# Redesigning a minibinder against transferrin-binding protein B

The target is a Kingella denitrificans protein containing a transferrin-binding protein B C-lobe/N-lobe beta-barrel domain.

Target sequence: MNLTAPSNRAHTATAQSFNSNTLDEIQVGSKTITVKYPNISTGAFTDITMLSSGTRIIASDSGLSYSRFGAYFGLDKTDAEIANGAQATPTNYLFSMGQVTTNMPTTGTAVYNGLSLGSSTGNLYERGTSTFNVDFGSKTISGTVTNDAYSADLRGTISGAAFSGAHNGVNMSGNFYGPNAAELGGVYNGTSNGKSVVGSFGAKR

Starting minibinder, 71 residues: MEEEVEYEGRRFLVIEGRTYEGDNVIVNILVIYINDRGDKIVRLLRYEFPRDKELSIDDLKKIIKRVLEND

Co-folded model of the target and the binder:
């Protein structure tokens, strides 16, 4: 499963959550992009720039064992742009990926804490936090992502190992990852307090 | 090639990969360090050189300098 470009261009970032057999790379169109690099110290994020193209990836690095989330900003040309001598159209993806939970809990509650990446400008990403309350019996999830620029409340329902919902103008979707729903991650987009917002998050219990 | 390089009191990990194409070599260089925020910073640079070009420690420091100037 790979990231796909959005059909429009104004402040667009495509938000995707998917099952992945590896946390070490993402697929963007036909490209494979490595997101795991040697740790020379502990860090919350890896911030990757390909200086020849200006392509940038911000990906979660530590703290999660079964999932990864992040943002991709690409300035690479499409085949059509190359053929037409056009300038590159920026692409923006927010992603959540991992080993989707196969044996979901059916009772009980849990609190998940983690991190987030988000933007209200479409091209600058703020590091932030996330927290979620999950009720496996009622199949509900609610939480908050918070960064220096904004805070957004997220609400949804659980179906299998996935969740989705809309609340106060913000849509979210995601998955539980790892054994016994050890982790969760997802993406959101919408309008919060009159601002367009988009982001990704990852958390664990 | 993988080297730890000290530059201006900071530690950098530099990893080099080479692909030979005719009379040229494509050199992909990874520069990895920790920034002041505590994030792991990875910068990928791609150079094309004549086939016999080798990079000295001083060349690696110049590359690190360029990375820092763009961050």
């Amino acid at each position: 499963m790979n990231l796909t470009a959005p059909s429009n261009r104004a402040h667009t970032a495509t938000a995707q959550s998917f099952n992945s057999n590896t946390l070490d790379e993402i697929q963007v169109g036909s490209k494979t992009i490595t997101v795991k690099y040697p740790n020379i110290s502990t860090g919350a994020f890896t911030d990757i720039t390909m200086l020849s193209s200006g392509t940038r990836i911000i990906a979660s690095d530590s703290g999660l064992s079964y999932s990864r989330f992040g943002a991709y900003f690409g300035l690479d040309k499409t085949d059509a742009e190359i053929a037409n001598g056009a300038q590159a159209t920026p692409t923006n993806y927010l992603f959540s990926m991992g080993q989707v939970t196969t044996n979901m809990p059916t009772t009980g509650t849990a609190v998940y804490n983690g991190l987030s990446l988000g933007s209200s400008t479409g091209n600058l990403y703020e590091r932030g936090t996330s927290t979620f309350n999950v009720d496996f019996g009622s199949k509900t999830i609610s939480g908050t992502v918070t960064n220096d620029a904004y805070s957004a409340d997220l609400r949804g329902t659980i179906s299998g190992a996935a969740f989705s919902g809309a609340h106060n103008g913000v849509n979210m979707s995601g998955n539980f990852y790892g054994p016994n729903a050890a982790e969760l991650g997802g993406v959101y987009n919408g309008t919060s307090n009159g601002k367009s917002v988009v982001g990704s998050f990852g958390a664990k219990r | 090639m993988e080297e730890e390089v000290e530059y201006e009191g900071r530690r950098f990990l530099v990893i080099e990969g080479r692909t030979y194409e005719g009379d040229n070599v494509i050199v992909n260089i990874l520069v990895i360090y920790i920034n002041d925020r505590g994030d792991k910073i990875v910068r990928l640079l791609r150079y094309e050189f004549p086939r016999d070009k080798e990079l000295s420690i001083d060349d690696l420091k110049k590359i690190i300098k360029r990375v820092l100037e763009n961050d």

The site centres on a target strand, Phe45 to Met50, and its flanking loops, with Asp61 and Arg127 nearby. The binder's fourth strand pairs with this strand through backbone hydrogen bonds. All structures and outcomes here are computed predictions, not experimental measurements. Each step is compared with the baseline, the best design up to that point.

## Step 1: Ile34Val/Lys40Ile/Arg43Asn

Problem: Binder Ile34 rests against target Ile40 and Ser41, while binder Lys40 and Arg43 form salt bridges with target Asp61 and Asp47, respectively. How does Ile34Val/Lys40Ile/Arg43Asn fare?

Solution: It scores below the baseline and is dropped. No reliable bound arrangement emerges. Removing two positive charges that face acidic residues is a plausible cause, though the three changes cannot be separated.

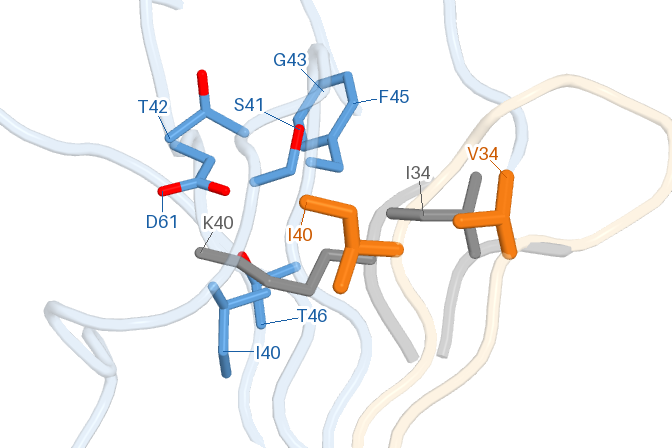
Lys40Ile and Ile34Val near target Ile40, Ser41 and Asp61, with old side chains gray, new ones orange and target residues blue. In every panel, a dashed line is a polar contact in that particular model; some don't hold up in repeat predictions, and the text doesn't count them.

## Step 2: Leu13Trp/Tyr33Ala/Arg43His

Problem: Binder Leu13 contacts target Pro38 and Ile40, binder Tyr33 grazes that isoleucine, and binder Arg43 pairs with target Asp47. What follows from Leu13Trp/Tyr33Ala/Arg43His?

Solution: The variant is inferior by the score, so the baseline stays. Its placement is uncertain. Tryptophan may crowd the target loop, and the shorter, mostly neutral histidine probably replaces arginine poorly.

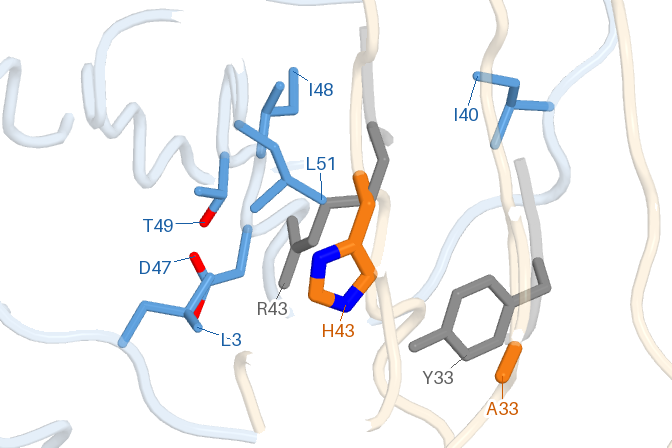
Arg43His and Tyr33Ala with target Ile40, Asp47, Thr49 and Leu51.

## Step 3: Leu30Glu

Problem: Leu30, on the binder's third strand, lies against target Tyr37. What does introducing a charge with Leu30Glu do?

Solution: It is predicted to improve binding and enters the baseline. Glu30 only brushes the tyrosine, and binder Ile32 loses target Pro38. However, binder Asp39 gains contact with target Phe45, and binder Lys40 now touches target Ile40 and hydrogen-bonds to its backbone. The benefit may come indirectly, from better seating of the fourth strand.

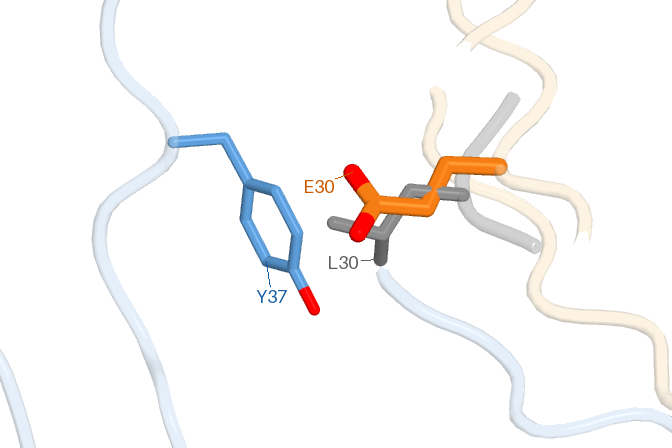
Leu30Glu beside target Tyr37.

## Step 4: Glu2Arg/Glu30Asp/Gly38Glu

Problem: Binder Glu2 and Glu30 lightly touch target Asn39 and Tyr37, respectively, and the backbone of binder Gly38 hydrogen-bonds to target Thr42. How does Glu2Arg/Glu30Asp/Gly38Glu compare?

Solution: It scores far below the baseline and is discarded. With no dependable model of the complex, the cause is open. One possibility is that a side chain at position 38 obstructs the close approach glycine allows.

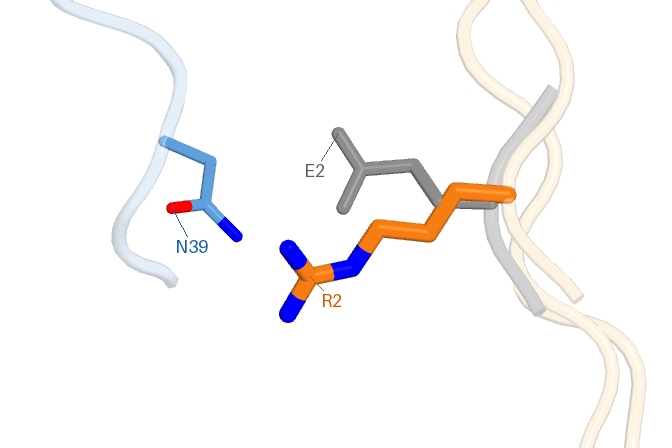
Glu2Arg near target Asn39, overlaid on the earlier design's pose.

## Step 5: Arg37Tyr

Problem: Arg37, in a binder loop, sits near another positive charge, target Arg127. Does Arg37Tyr help or hurt?

Solution: The change is predicted to impair binding and is not kept. The tyrosine finds no lasting target contact. Binder Gly38 switches its hydrogen bond from target Thr42 to Gly43, and binder Lys40 loses its bond to the backbone of target Ile40. Relieving the repulsion is apparently not enough.

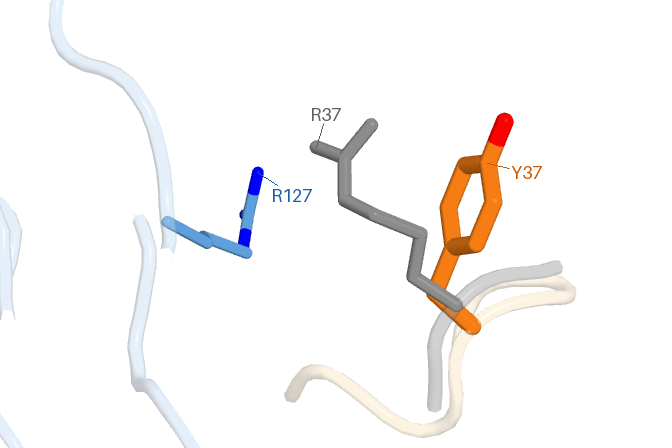
Arg37Tyr beside target Arg127.

## Step 6: Glu4Ile/Arg37Tyr/Ile41Asn

Problem: Binder Glu4 has no stable target contact, binder Arg37 is near target Arg127, and binder Ile41 leans on target Asp47. What happens with Glu4Ile/Arg37Tyr/Ile41Asn?

Solution: This combination is superior by the score, and all three changes carry forward. The new tyrosine lies against target Arg127, Asn41 grazes target Asp47, and binder Leu13 and Ile32 regain target Pro38. The hydrogen-bond shifts of step 5 recur. Since Arg37Tyr alone scores lower, one or both companions probably make the difference.

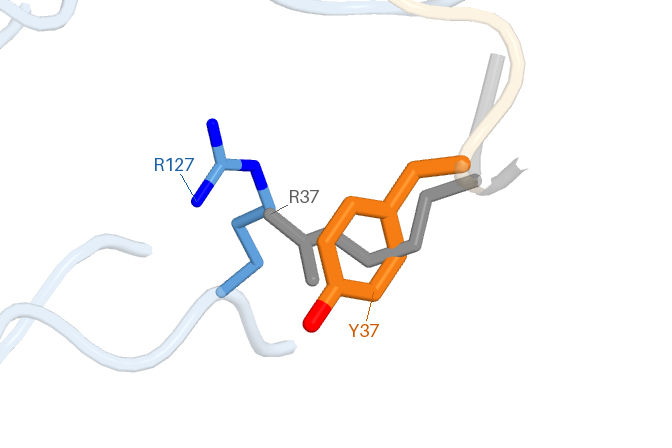
Arg37Tyr with target Arg127.

## Step 7: Leu60Tyr

Problem: Leu60, in the binder's helix, makes no sustained target contact. Does Leu60Tyr matter?

Solution: Yes, it scores far below the baseline and is rejected. Tyr60 has no sustained contact either, so the interface offers no explanation. The larger ring might disturb the binder's own fold.

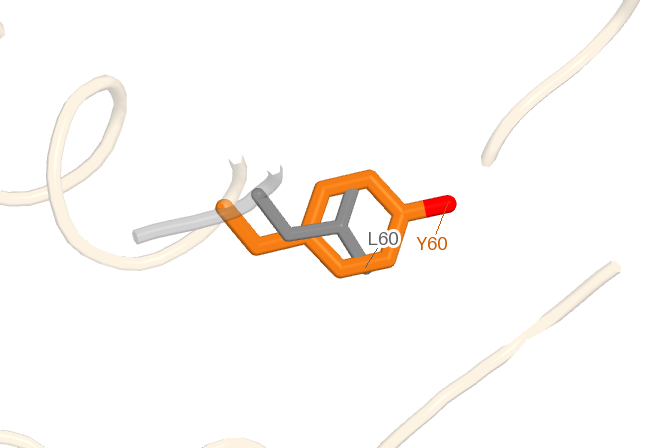
Leu60Tyr, with no target residue close enough to draw.

## Step 8: Glu30Met/Lys40Gln/Val42Ala

Problem: Binder Glu30 skims target Tyr37. Binder Lys40 hydrogen-bonds to the backbone of target Tyr37 and Pro38 and pairs with Asp61, while binder Val42 nestles against target Tyr37 and Ile48. Where does Glu30Met/Lys40Gln/Val42Ala land?

Solution: It is far inferior by the score, and the baseline holds. The binder cannot be placed reliably. Glutamine lacks lysine's charge and alanine offers less nonpolar surface than valine, but any of the three changes could contribute.

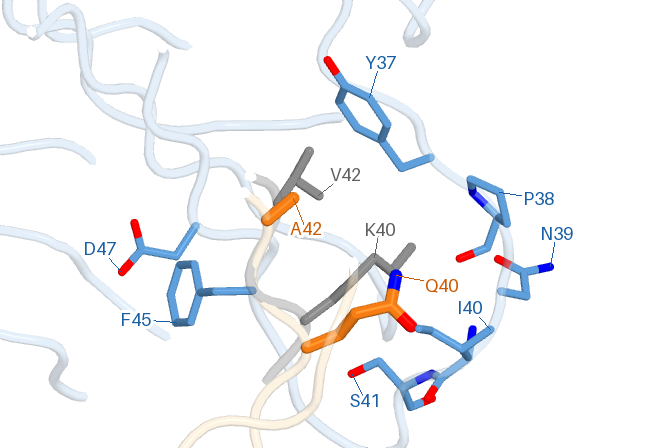
Lys40Gln and Val42Ala near target Tyr37, Pro38 and Asp47, overlaid on the earlier pose.

## Step 9: Lys40Asp

Problem: Besides its salt bridge to target Asp61, binder Lys40 runs alongside target Pro38, Ile40 and Thr46. What is the effect of Lys40Asp alone?

Solution: It is predicted to impair binding greatly and is set aside. No trustworthy complex results. Aspartate is probably too short for lysine's contacts, and its charge may repel target Asp61.

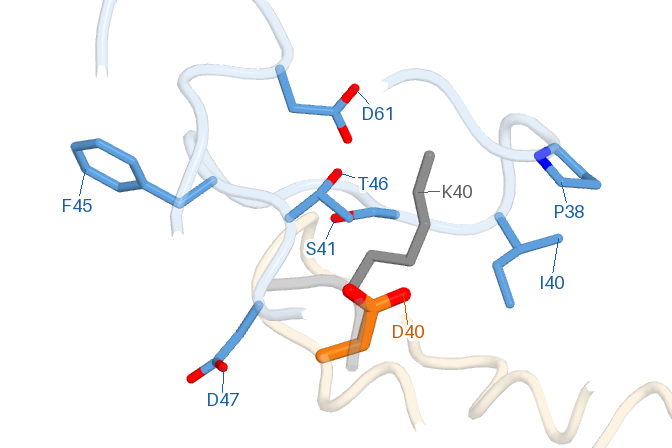
Lys40Asp among target Pro38, Ile40, Thr46 and Asp61, overlaid on the earlier pose.

## Step 10: Lys40Ile

Problem: Binder Lys40 makes both nonpolar contacts, as with target Pro38, and polar ones, as with target Asp61. How does the hydrophobic replacement Lys40Ile do?

Solution: It scores far below the baseline, which stands, and its binding geometry is unresolved. Together with step 9, this suggests that the pocket needs lysine's reach and its positive, hydrogen-bond-donating tip.

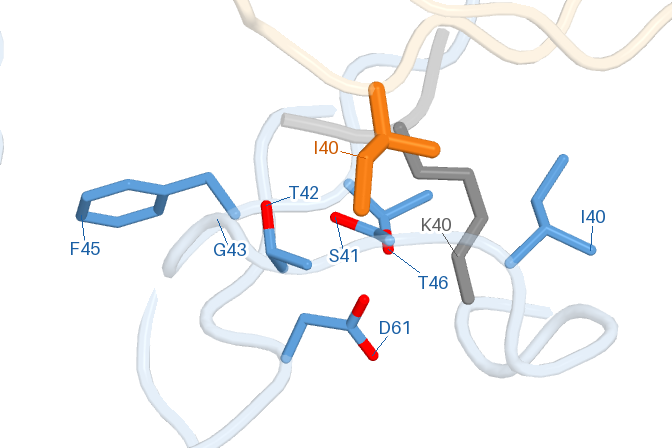
Lys40Ile near target Ile40, Thr46 and Asp61, overlaid on the earlier pose.

## Step 11: Val67Tyr

Problem: Val67, in the binder's helix, just reaches target Leu51. What comes of enlarging it with Val67Tyr?

Solution: The variant is far inferior by the score and is dropped. Its position on the target is uncertain. Tyrosine may be too bulky for the space between the helix, the binder's sheet and target Leu51.

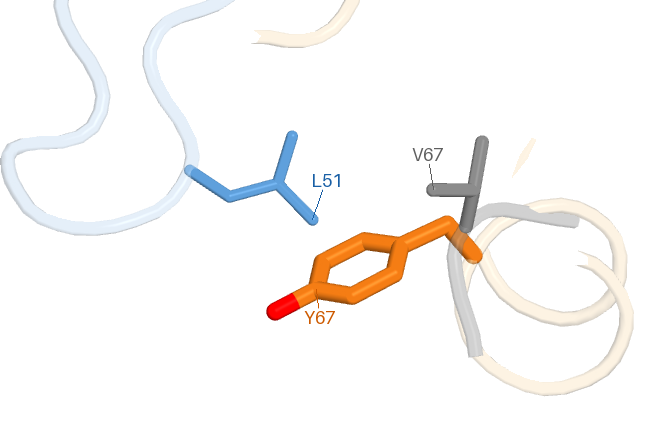
Val67Tyr beside target Leu51, overlaid on the earlier pose.

## Step 12: Asn70Gly

Problem: Asn70, near the end of the binder's helix, sits against target Leu51. How does Asn70Gly turn out?

Solution: It is predicted to impair binding sharply, so asparagine stays. Gly70 does not hold the contact. Binder Leu13 and Ile32 also lose target Pro38, and binder Asp39 loses its hydrogen bond to the backbone of target Ala44. Asn70 may therefore help orient the whole binder.

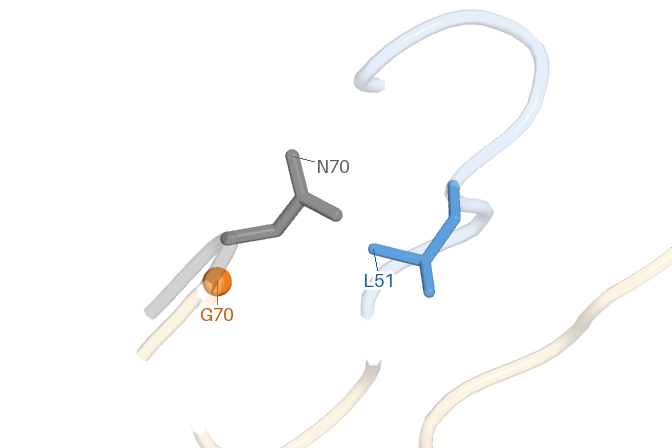
Asn70Gly beside target Leu51.

## Step 13: Arg11Lys/Arg46Glu/Glu69Asp

Problem: Binder Arg11 (second strand), Arg46 (fourth strand) and Glu69 (helix) all lack persistent target contacts. What does Arg11Lys/Arg46Glu/Glu69Asp do?

Solution: It scores above the baseline and replaces it. None of the new residues engages the target steadily, though binder Leu44 gains contact with target Ile48. The effect appears indirect, perhaps through the binder's charge distribution, and no single change can be credited.

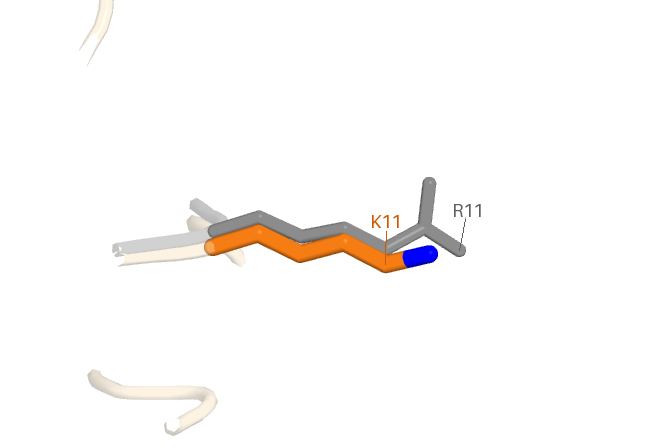
Arg11Lys, with no target residue near enough to show.

## Step 14: Leu13Pro/Leu45Glu/Val67Ala

Problem: Binder Leu13 meets target Pro38. Binder Leu45 rests on target Leu51, which binder Val67 grazes. How does Leu13Pro/Leu45Glu/Val67Ala compare?

Solution: Far inferior by the score, it is not adopted. No convincing bound structure is predicted. Proline may disrupt the second strand, and glutamate is probably a poor partner for the nonpolar target Leu51.

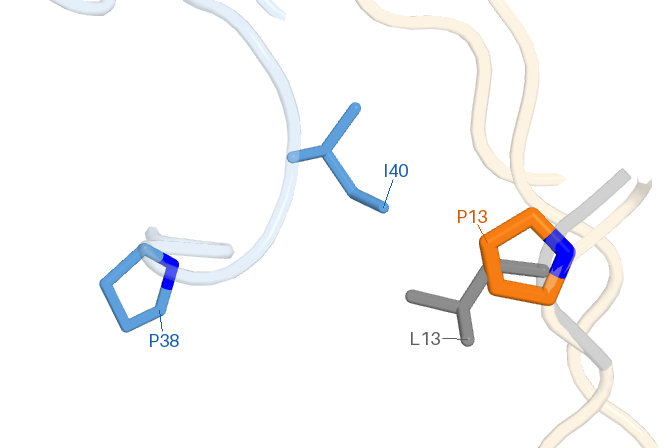
Leu13Pro near target Pro38 and Ile40.

## Step 15: Tyr37Lys/Asp39Glu/Val42Ala

Problem: Binder Tyr37 now only brushes target Arg127. Binder Asp39 pairs with that arginine, touches target Phe45 and hydrogen-bonds to the backbone of target Ala44 and Phe45. Binder Val42 contacts target Tyr37 and Ile48. What results from Tyr37Lys/Asp39Glu/Val42Ala?

Solution: It scores far below the baseline and is discarded. Ala42 retains valine's contacts, while Lys37 has no steady partner. Glu39 keeps only the salt bridge, and binder contacts with target Pro38 and Gly43 are lost elsewhere. Glutamate's extra carbon plausibly spoils the hydrogen-bond geometry, although this change is not tested alone.

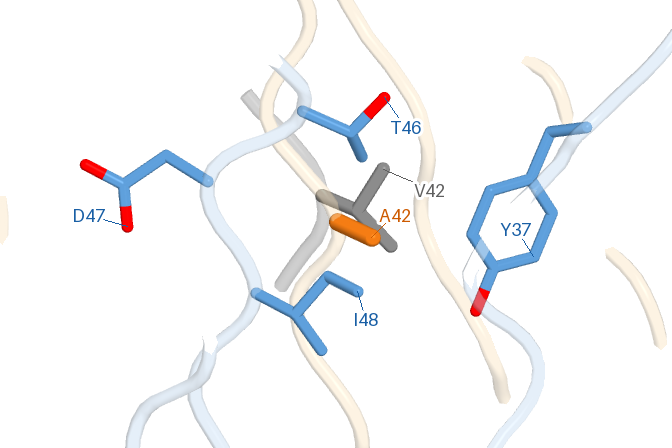
Val42Ala with target Tyr37, Thr46, Asp47 and Ile48.

## Step 16: Ile32Glu/Gly38Leu/Leu44Val

Problem: Binder Ile32 lies against target Pro38 and Ile40, binder Gly38 shares a backbone hydrogen bond with target Gly43, and binder Leu44 contacts target Ile48 and Met50. How does Ile32Glu/Gly38Leu/Leu44Val fare?

Solution: It is predicted to impair binding severely, so the baseline is retained. The complex cannot be modelled with confidence. A charge on a nonpolar patch, bulk in place of glycine and a shorter side chain at position 44 could each contribute.

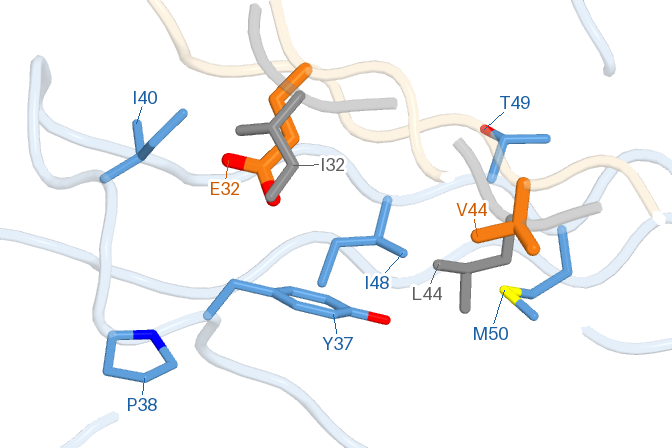
Leu44Val and Ile32Glu near target Pro38, Ile40, Ile48 and Met50.

## What this target wants from a binder

The best design comes from step 13 and carries Glu4Ile/Arg11Lys/Leu30Glu/Arg37Tyr/Ile41Asn/Arg46Glu/Glu69Asp. It scores far above the start, and its interface is predicted with confidence.

Final sequence: MEEIVEYEGRKFLVIEGRTYEGDNVIVNIEVIYINDYGDKNVRLLEYEFPRDKELSIDDLKKIIKRVLDND

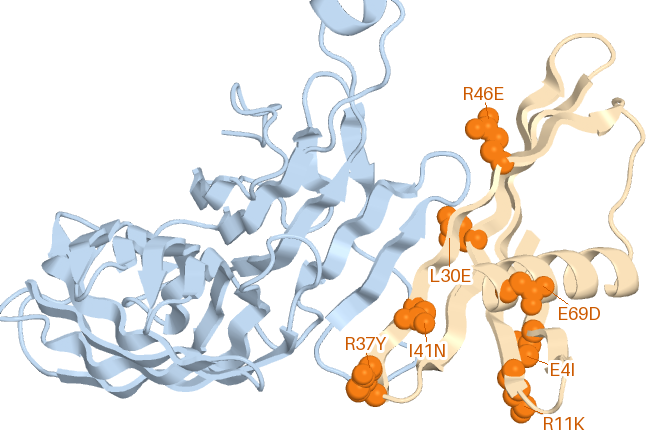
The whole final complex, with the target pale blue, the binder pale orange and side chains that differ from the start as orange spheres.

The predictions favor a binder strand whose positions 38, 40, 42 and 44 pair with the target backbone between Gly43 and Leu51. Binder Lys40 has the clearest support: its long, positive side chain reaches target Asp61 and the backbone of target Tyr37 and Pro38. Combined changes suggest, less directly, keeping glycine at binder position 38, a short acid at 39 for target Arg127 and the nearby backbone, and arginine at 43 for target Asp47.

Around these polar contacts, the models favor nonpolar side chains. Binder Leu13, Ile32 and Ile34 cover the target loop around Pro38 and Ile40, while binder Val42, Leu44 and Leu45 meet target Tyr37, Ile48, Met50 and Leu51. Single changes also support binder Asn70 beside target Leu51, and glutamate over leucine at binder position 30.

The predictions argue against an acidic or hydrophobic replacement for Lys40, tyrosine at helix positions 60 or 67, and glycine at 70. The predicted gains come from changes at the edge of the interface or away from it, with the central strand pairing left intact.